# Changing a nanobody against a nucleotidyltransferase domain-containing protein

Our target is a nucleotidyltransferase domain-containing protein from a Chloroflexota bacterium.

Here is its sequence: MPMMFRFAEQRRKLLEEEFLRIAGEMRTLGAIRFWAAGDLAADRVGPDSDLDLVVVHETDAPFRHRSDFFTSHLRPTVGVRFTVYTPRELEEFEETDLFLRHSLRLSTPVEV

And here is the starting nanobody, numbered sequentially along the chain: EVQLVESGGGLVQAGGSLRLSCVASGISLRNNIMAWYRQPPGNERDWVATIWRGASLYADSVKGRFTVSRDNAKNTLYLQMNSLEPEDTATYYCWDYASKIWGQGTLVTVSS

Modelled complex:
């Protein structure tokens, strides 16, 4: 088995395990829905891939600051990117936001 | 309509093994977070194991004895139970996190 294939497969397992760990905490953090995006959702995990998560969460925080809440409470063991929408934003943008549409095509959302 | 149908339960002596199956229809298990829960007689449902893609998590009480897996071609989730103990006596349910659907359950009775 090629060395690069072993590292990518190891990375995939780490990302999947971290996703499951994070999924177990989402109710406590008040998330409404979440799903994987990015390389993991697209089944294109490489050795340097990070975990991308979309989260629906009720918050008054500005968009660019919303990820800090999740990062600080979850303390991920791999690189994790949280993209956080409110329920209203999800309804308004899911048909026009290419990132949202693509992520929902690749993943089945988890309802918390 | 989403349906989950468990089977494979029965009476087994302590130290024995069983494999439970959960056949899904109306959904694909390929990318869903799936879990096994169990309900001992007179008690609430307890989490047993969760699987997503290539990653799995287990309750401490079953680690090393139970293995969750799935066959995507058969759209079937499995729970391999080894070294069974009387405390494992319960009705076992499969659960789909995306649709929040339970199966009907399959009874496992472990005798001394």
């Amino acid at each position: 088995m090629p060395m690069m294939f072993r590292f990518a497969e190891q990375r995939r397992k780490l990302l999947e395990e971290e996703f499951l760990r994070i999924a177990g905490e989402m109710r406590t953090l008040g998330a409404i829905r979440f799903w994987a995006a990015g390389d993991l959702a697209a089944d294109r995990v490489g050795p340097d891939s990070d975990l991308d998560l979309v989260v629906v969460h009720e918050t008054d925080a500005p968009f660019r600051h919303r990820s800090d809440f999740f990062t600080s409470h979850l303390r991920p063991t791999v690189g994790v990117r949280f993209t956080v929408y409110t329920p209203r934003e999800l309804e308004e943008f899911e048909e026009t936001d290419l990132f949202l549409r693509h992520s929902l095509r690749l993943s089945t959302p988890v309802e918390v | 309509e989403v349906q989950l149908v468990e089977s494979g339960g029965g009476l087994v002596q302590a130290g024995g093994s069983l494999r439970l199956s959960c056949v899904a229809s109306g959904i694909s298990l390929r990318n869903n977070i799936m879990a096994w829960y169990r309900q001992p007689p007179g008690n609430e449902r307890d989490w047993v194991a969760t699987i997503w893609r290539g990653a799995s998590l287990y309750a401490d009480s079953v680690k090393g004895r139970f293995t969750v897996s799935r066959d995507n071609a058969k759209n079937t989730l499995y729970l391999q139970m080894n070294s069974l103990e009387p405390e494992d006596t319960a009705t076992y349910y499969c659960w789909d996190y995306a649709s929040k659907i339970w199966g009907q359950g399959t009874l496992v009775t472990v005798s001394s």

All the structures and outcomes we discuss are computed predictions, and none has been tested experimentally.

## R53S and S56T

We begin in CDR2, with R53S and S56T. The binder's Arg53 forms a salt bridge with target Asp43 and hydrogen bonds to the backbone of target Leu40, although the target's positive Arg12 is close. Ser56 only grazes target Leu20.

With these changes, predicted affinity falls sharply, and we keep the starting sequence as our working design. The variant has no reliable pose. Losing the arginine's polar contacts is a likely cause, but we cannot separate the two changes.

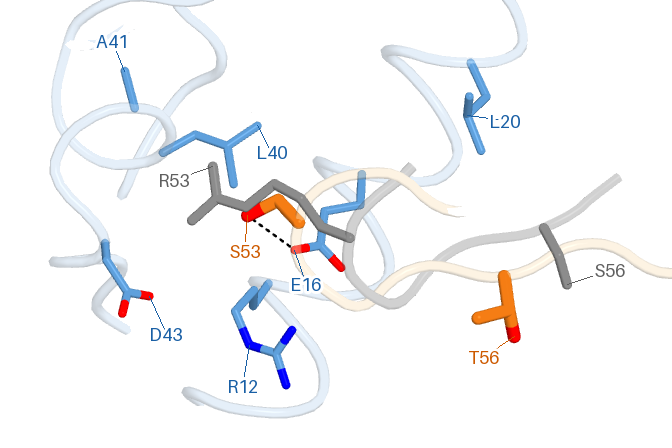
R53S and S56T, with old side chains in gray, new ones in orange, and target residues including Leu20, Leu40 and Asp43 in blue. Dashes in these pictures mark polar contacts in a single prediction; the text follows the consensus of the predictions, so the two can differ.

## Y97R

In CDR3, Y97R replaces a tyrosine resting against target Val110.

Compared with the working design, it is predicted to bind about equally well, and is not kept. Arg97 still meets Val110. The binder's Arg30 gains a salt bridge to target Asp43 while its Lys100 loses contact with target Glu111 and Val112, so gains and losses may cancel.

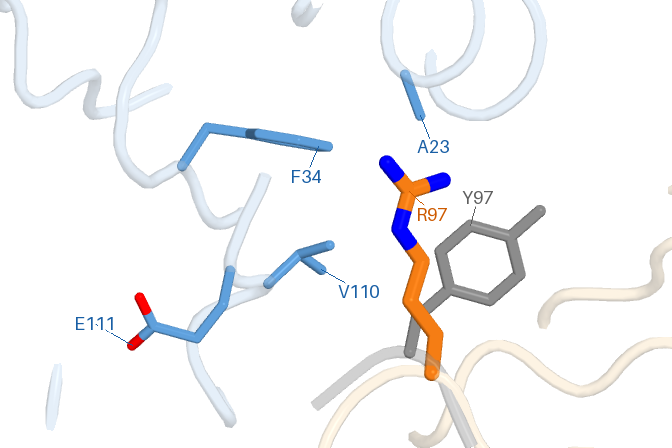
Y97R beside target Ala23, Phe34, Val110 and Glu111.

## R53Y and K100F

This step pairs R53Y with K100F. Arg53 engages target Asp43 and Leu40, while Lys100, in CDR3, lies against target Glu111 and hydrogen bonds to the backbone of target Val112.

Modelled affinity comes out much worse, and we drop the pair. No dependable pose emerges. Both changes remove positive charge beside acidic target residues, which may explain the loss.

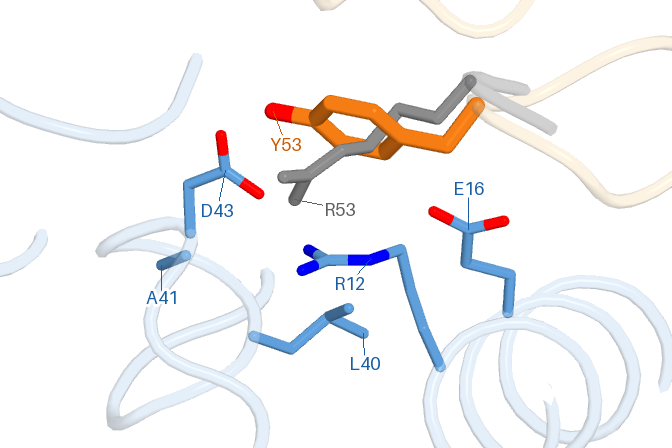
R53Y laid onto the earlier design's pose, near target Arg12, Glu16, Leu40 and Asp43.

## A55N

A55N enlarges a CDR2 alanine that sits against Glu16 and Glu17 on a target helix.

The predicted effect on binding is strongly detrimental, so alanine stays. The variant cannot be placed with confidence. Perhaps a larger, polar side chain does not fit so close to the helix.

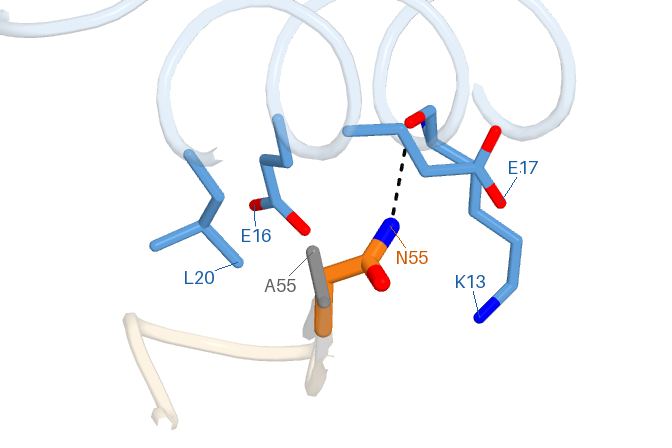
A55N with target Lys13, Glu16, Glu17 and Leu20.

## N31S and A98P

Now take N31S in CDR1 with A98P in CDR3. Asn31 has no consistent target partner, and Ala98 only brushes target Pro109 and Glu111.

In this variant, the interaction is expected to be disfavored, and we keep neither change. Its pose is uncertain, and the old contacts explain little. Proline restricts the backbone and might distort CDR3, though it is not tested alone.

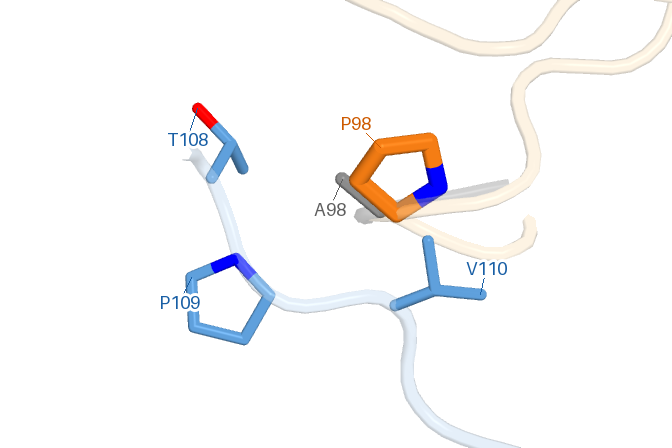
A98P beside target Thr108, Pro109 and Val110.

## L57R

Back in CDR2, L57R puts a charge where leucine lies against target Leu20.

With arginine in place, the binder plausibly binds better, according to the prediction, and this becomes our working design. Arg57 retains the Leu20 contact and also reaches target Arg21, while the binder's Arg53 now packs against target Glu16. Arginine's long hydrocarbon stem probably stands in for leucine and extends the packing, despite the like charge nearby.

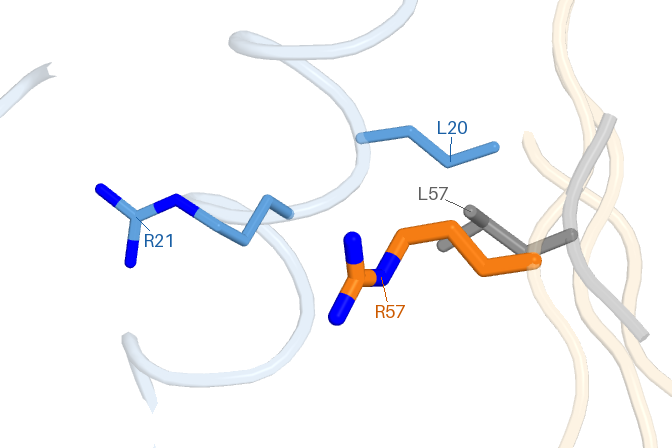
L57R with target Leu20 and Arg21.

## N32H and Y97W

Here we combine N32H in CDR1 with Y97W in CDR3. Asn32 scarcely reaches target Thr108, and Tyr97 rests on target Val110.

Through this pair, computed affinity rises, and we carry both forward. His32 packs against Thr108, and Trp97 spans Val110 and target Ala23. The larger rings appear to cover more surface, but either change could supply the gain.

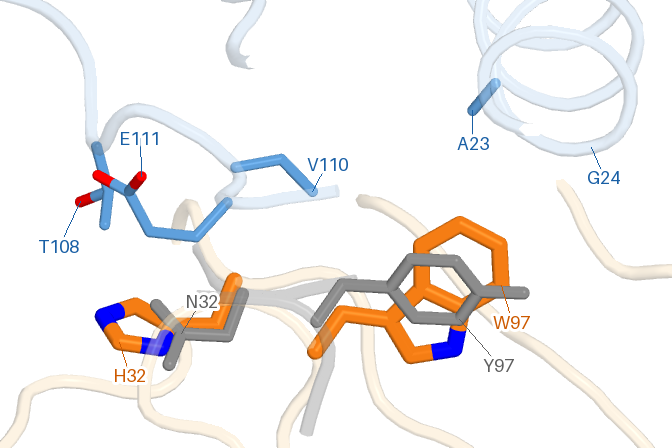
Y97W and N32H among target residues including Ala23, Thr108 and Val110.

## W52I

W52I changes a CDR2 tryptophan nestled among target Glu16, Phe19, Ala36 and Leu40.

Against the working design, this is predicted to bind far worse, so Trp52 remains. We get no trustworthy pose. Isoleucine is hydrophobic too, but presumably cannot fill the space that the broad indole ring occupies.

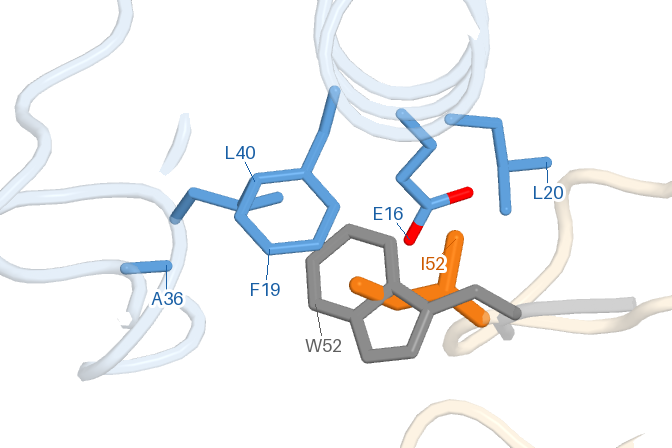
W52I with target Glu16, Phe19, Leu20, Ala36 and Leu40.

## G54S and A98S

Next come G54S in CDR2 and A98S in CDR3. Gly54 hydrogen bonds through its backbone to target Glu16, and Ala98 skims target Thr108, Pro109 and Glu111.

Predicted affinity improves, and both serines join the working design. Ser54 keeps the backbone bond and adds a side-chain hydrogen bond to Glu16, while Ser98 remains in only light contact. The binder's Trp97 also gains packing against target Phe34 and a hydrogen bond to the backbone of Glu111. The Ser54 bond is an attractive explanation, although this step does not isolate it.

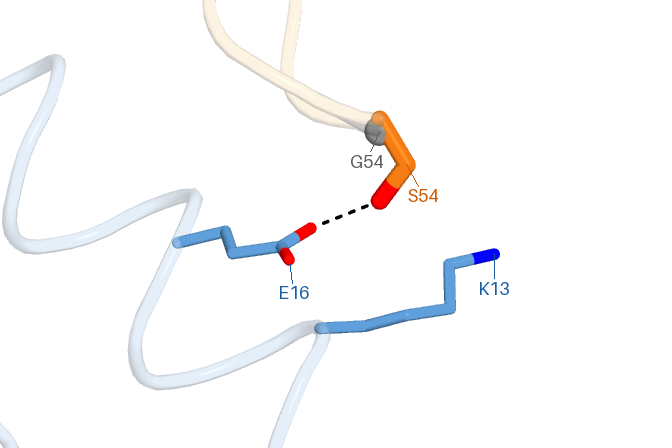
G54S beside target Lys13 and Glu16.

## S54K and S98G

At the same positions, we try S54K and S98G. Ser54 bonds to target Glu16, and Ser98 grazes the target loop from Thr108 to Val110.

The computed effect is very unfavorable, and the serines stay. Lys54 retains only the backbone bond, and Gly98 hardly meets the target. Elsewhere, the binder loses Arg53's salt bridge to target Asp43, Ala55's packing against target Leu20, and Trp97's hydrogen bond to target Glu111. A bulky lysine or a flexible glycine may unsettle the loops. Notice that placing lysine near glutamate does not guarantee a salt bridge.

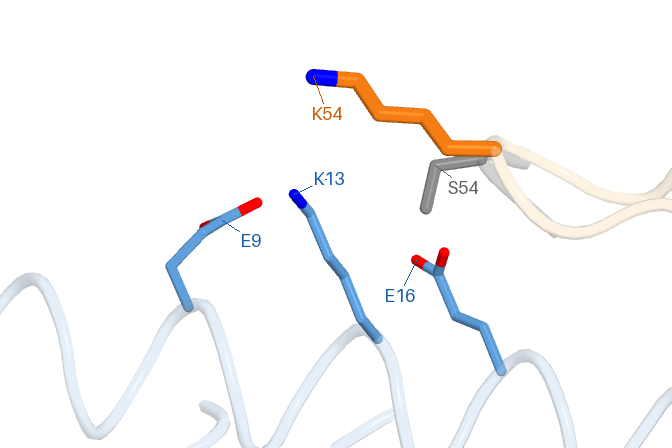
S54K with target Glu9, Lys13 and Glu16.

## R30P and I51Y

Consider R30P in CDR1 with I51Y in CDR2. In the working design, Arg30 forms a salt bridge with target Asp43, and Ile51 just reaches target Leu20.

Here the interaction is predicted to be strongly disfavored, and we discard the pair. Pro30 has no lasting target contact and Tyr51 remains marginal, although the binder's Lys100 regains its bond to the backbone of target Val112. The missing salt bridge probably matters, and either new residue might also strain the nanobody.

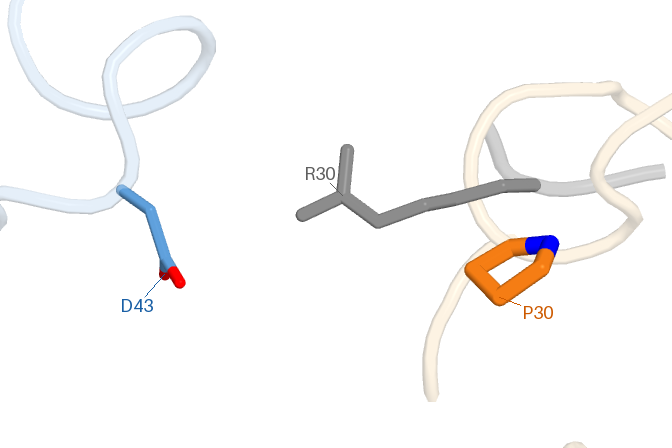
R30P and target Asp43.

## R53L

R53L changes Arg53 alone, where it packs against target Glu16, bonds to the backbone of target Leu40 and pairs with target Asp43.

With this change, modelled affinity falls, so we retain arginine. Leu53 preserves only the packing against Glu16. That suggests the charged tip is valuable, consistent with the earlier pairs containing serine or tyrosine here.

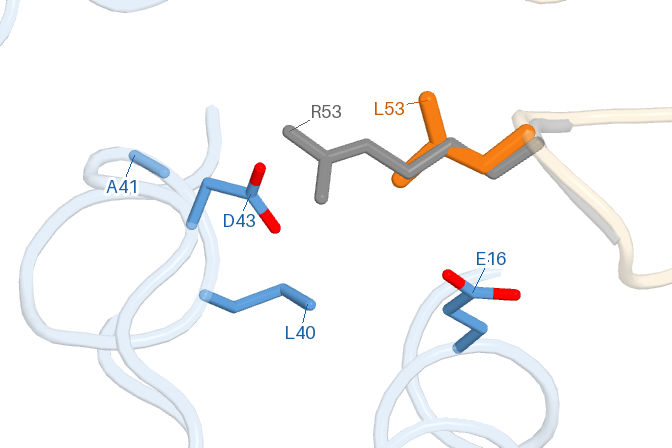
R53L with target Glu16, Leu40, Ala41 and Asp43.

## W52V

W52V puts valine in place of the tryptophan that contacts target Glu16, Phe19, Ala36 and Leu40.

Relative to the working design, it is expected to bind much worse, and we leave it behind. As with isoleucine, the pose is unresolved, and a small branched side chain seems unable to replace the ring.

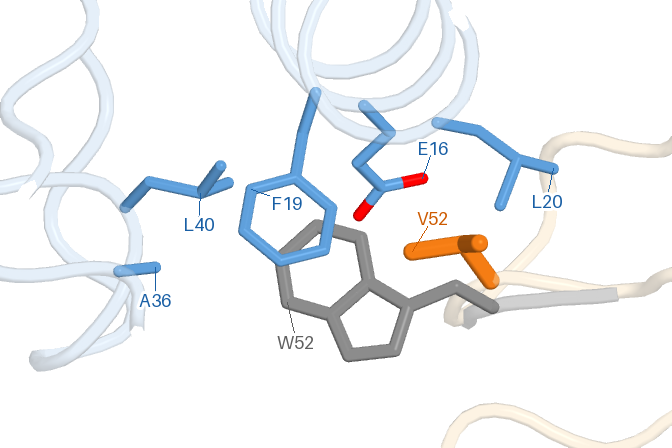
W52V laid onto the earlier design's pose, with target Glu16, Phe19, Leu20, Ala36 and Leu40.

## K100R

K100R exchanges one positive residue for another in CDR3, where Lys100 leans on target Glu111.

Predicted affinity is roughly maintained, and we stay with lysine. Arg100 makes the same contact, so the two long side chains probably do the same job.

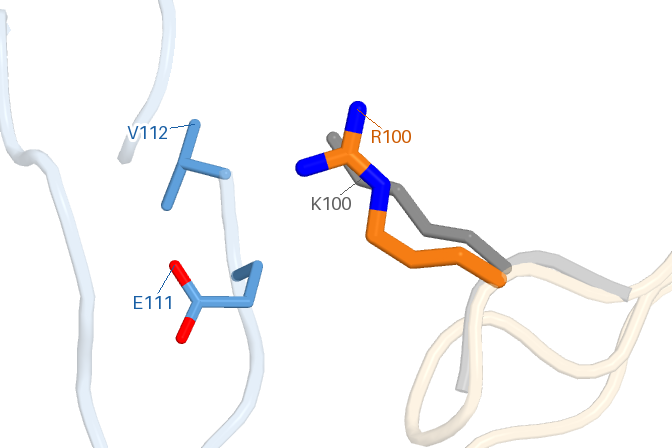
K100R beside target Glu111 and Val112.

## I51M

I51M replaces the CDR2 isoleucine that lightly touches target Leu20.

The modelled effect on binding is about neutral, and isoleucine stays. Met51 is just as peripheral, which may be why the exchange matters little.

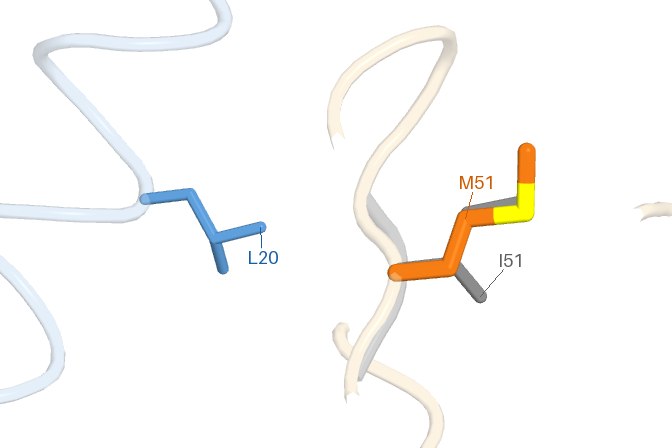
I51M and target Leu20.

## I33V and S54I

This step joins I33V in CDR1 to S54I in CDR2. Ile33 packs against target Phe19, Phe34 and Val110, and Ser54 bonds to target Glu16.

For this variant, the predicted interaction is less favorable, and neither change is kept. Val33 holds only the Val110 contact, and Ile54 only the backbone bond. The binder gains contacts from Trp52 to target Leu20 and from CDR3 to the target backbone. However, its Thr50 and Ala55 lose Leu20, and its Trp97 loses target Ala23. The lost hydroxyl and packing may together outweigh the gains.

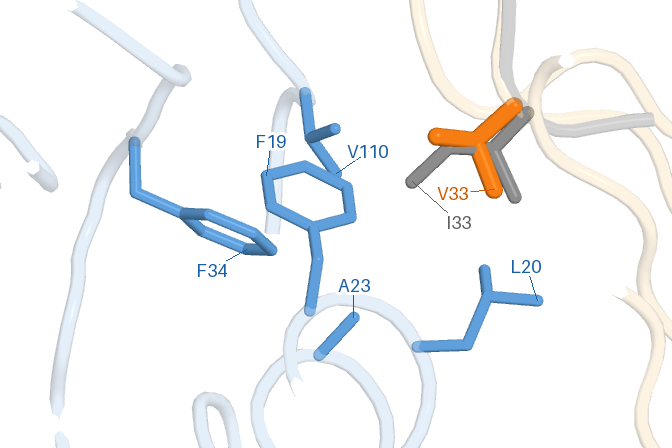
I33V among target Phe19, Leu20, Ala23, Phe34 and Val110.

## R30Q and N31Y

R30Q and N31Y change neighbors in CDR1. Arg30 pairs with target Asp43, while Asn31 now grazes target Leu106.

With both in place, the prediction is that the binder plausibly binds worse, so we pass them over. Gln30 finds no stable partner, and Tyr31 only brushes target Thr108. Again the lost salt bridge is a suspect, and again a second change prevents certainty.

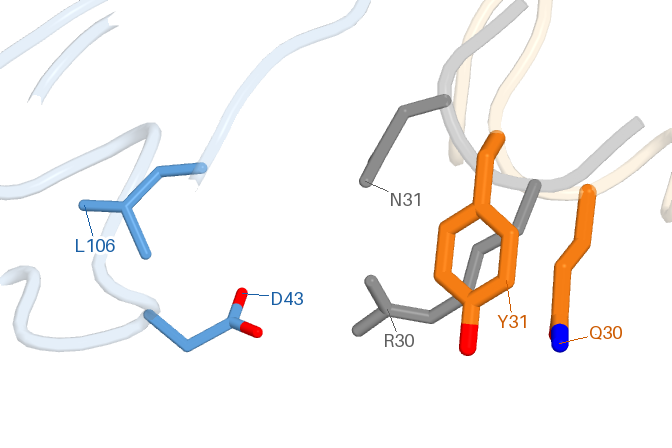
R30Q and N31Y with target Asp43 and Leu106.

## I33L

I33L shifts the branch point of the CDR1 side chain lying against target Phe19, Phe34 and Val110.

Through this change, predicted affinity rises, and we adopt it. Leu33 itself retains only Val110. In CDR3, Trp97 trades target Ala23 and Phe34 for target Val112, and its earlier hydrogen bond to target Glu111 gives way to one between the backbones. Ser98 now bonds to the backbone of target Pro109. Leucine may let CDR3 settle along this loop. Similar bonds appear with I33V and S54I, however, so they cannot be the whole explanation.

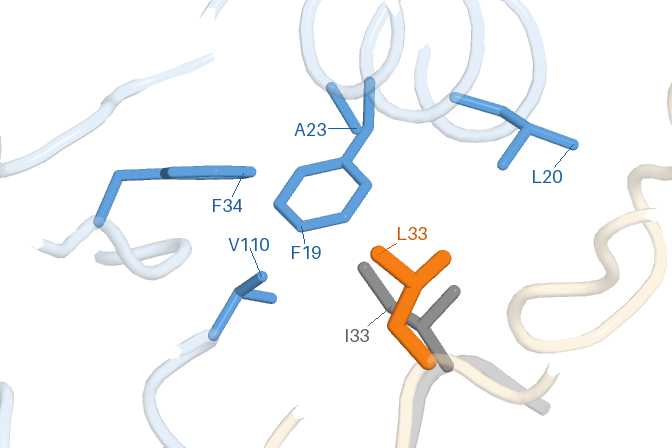
I33L among target Phe19, Leu20, Ala23, Phe34 and Val110.

## N32H, I33L, G54S, L57R, Y97W and A98S together

Our best design carries these six changes. It is predicted to bind far better than the start, with a confidently modelled interface.

Here is its sequence: EVQLVESGGGLVQAGGSLRLSCVASGISLRNHLMAWYRQPPGNERDWVATIWRSASRYADSVKGRFTVSRDNAKNTLYLQMNSLEPEDTATYYCWDWSSKIWGQGTLVTVSS

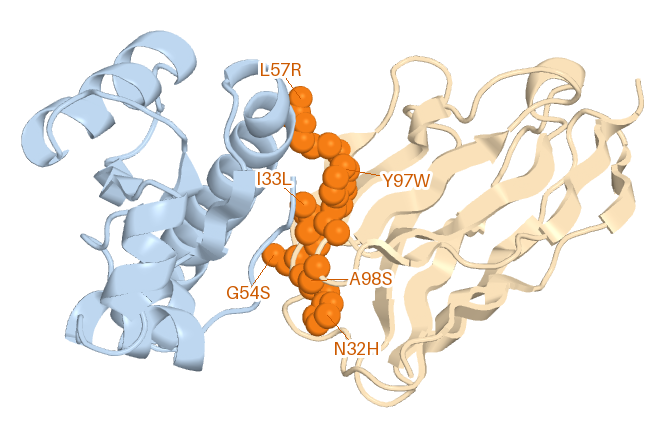
The whole final complex, with the target in pale blue, the binder in pale orange, and side chains that differ from the start as orange spheres.

So what does this target want? The predictions favor a CDR2 built around a large aromatic, Trp52, against target Glu16, Phe19, Ala36 and Leu40. Beside it, they favor Arg53, which in the final design forms salt bridges with target Glu16 and Asp43 and bonds to the backbone of Leu40. Small residues appear to suit the next positions, with Ser54 hydrogen bonding to Glu16 and Ala55 close against the helix. The long Arg57 then reaches across target Leu20 and Arg21.

Along the target loop from Thr108 to Val112, the favored binder offers packing from His32, Leu33 and Trp97, hydrogen bonds to the target backbone from Trp97 and Ser98, and either lysine or arginine at position 100. The binder's Arg30 adds positive charge at target Asp43. Remember that the preferences for Arg30, His32, Ser54, Trp97 and Ser98 rest on paired changes.

The predictions argue against shrinking the binder's Trp52, removing the charge of Arg53, or putting asparagine at position 55. More tentatively, they also discourage losing Arg30, adding bulk at position 54, and placing proline or glycine at position 98.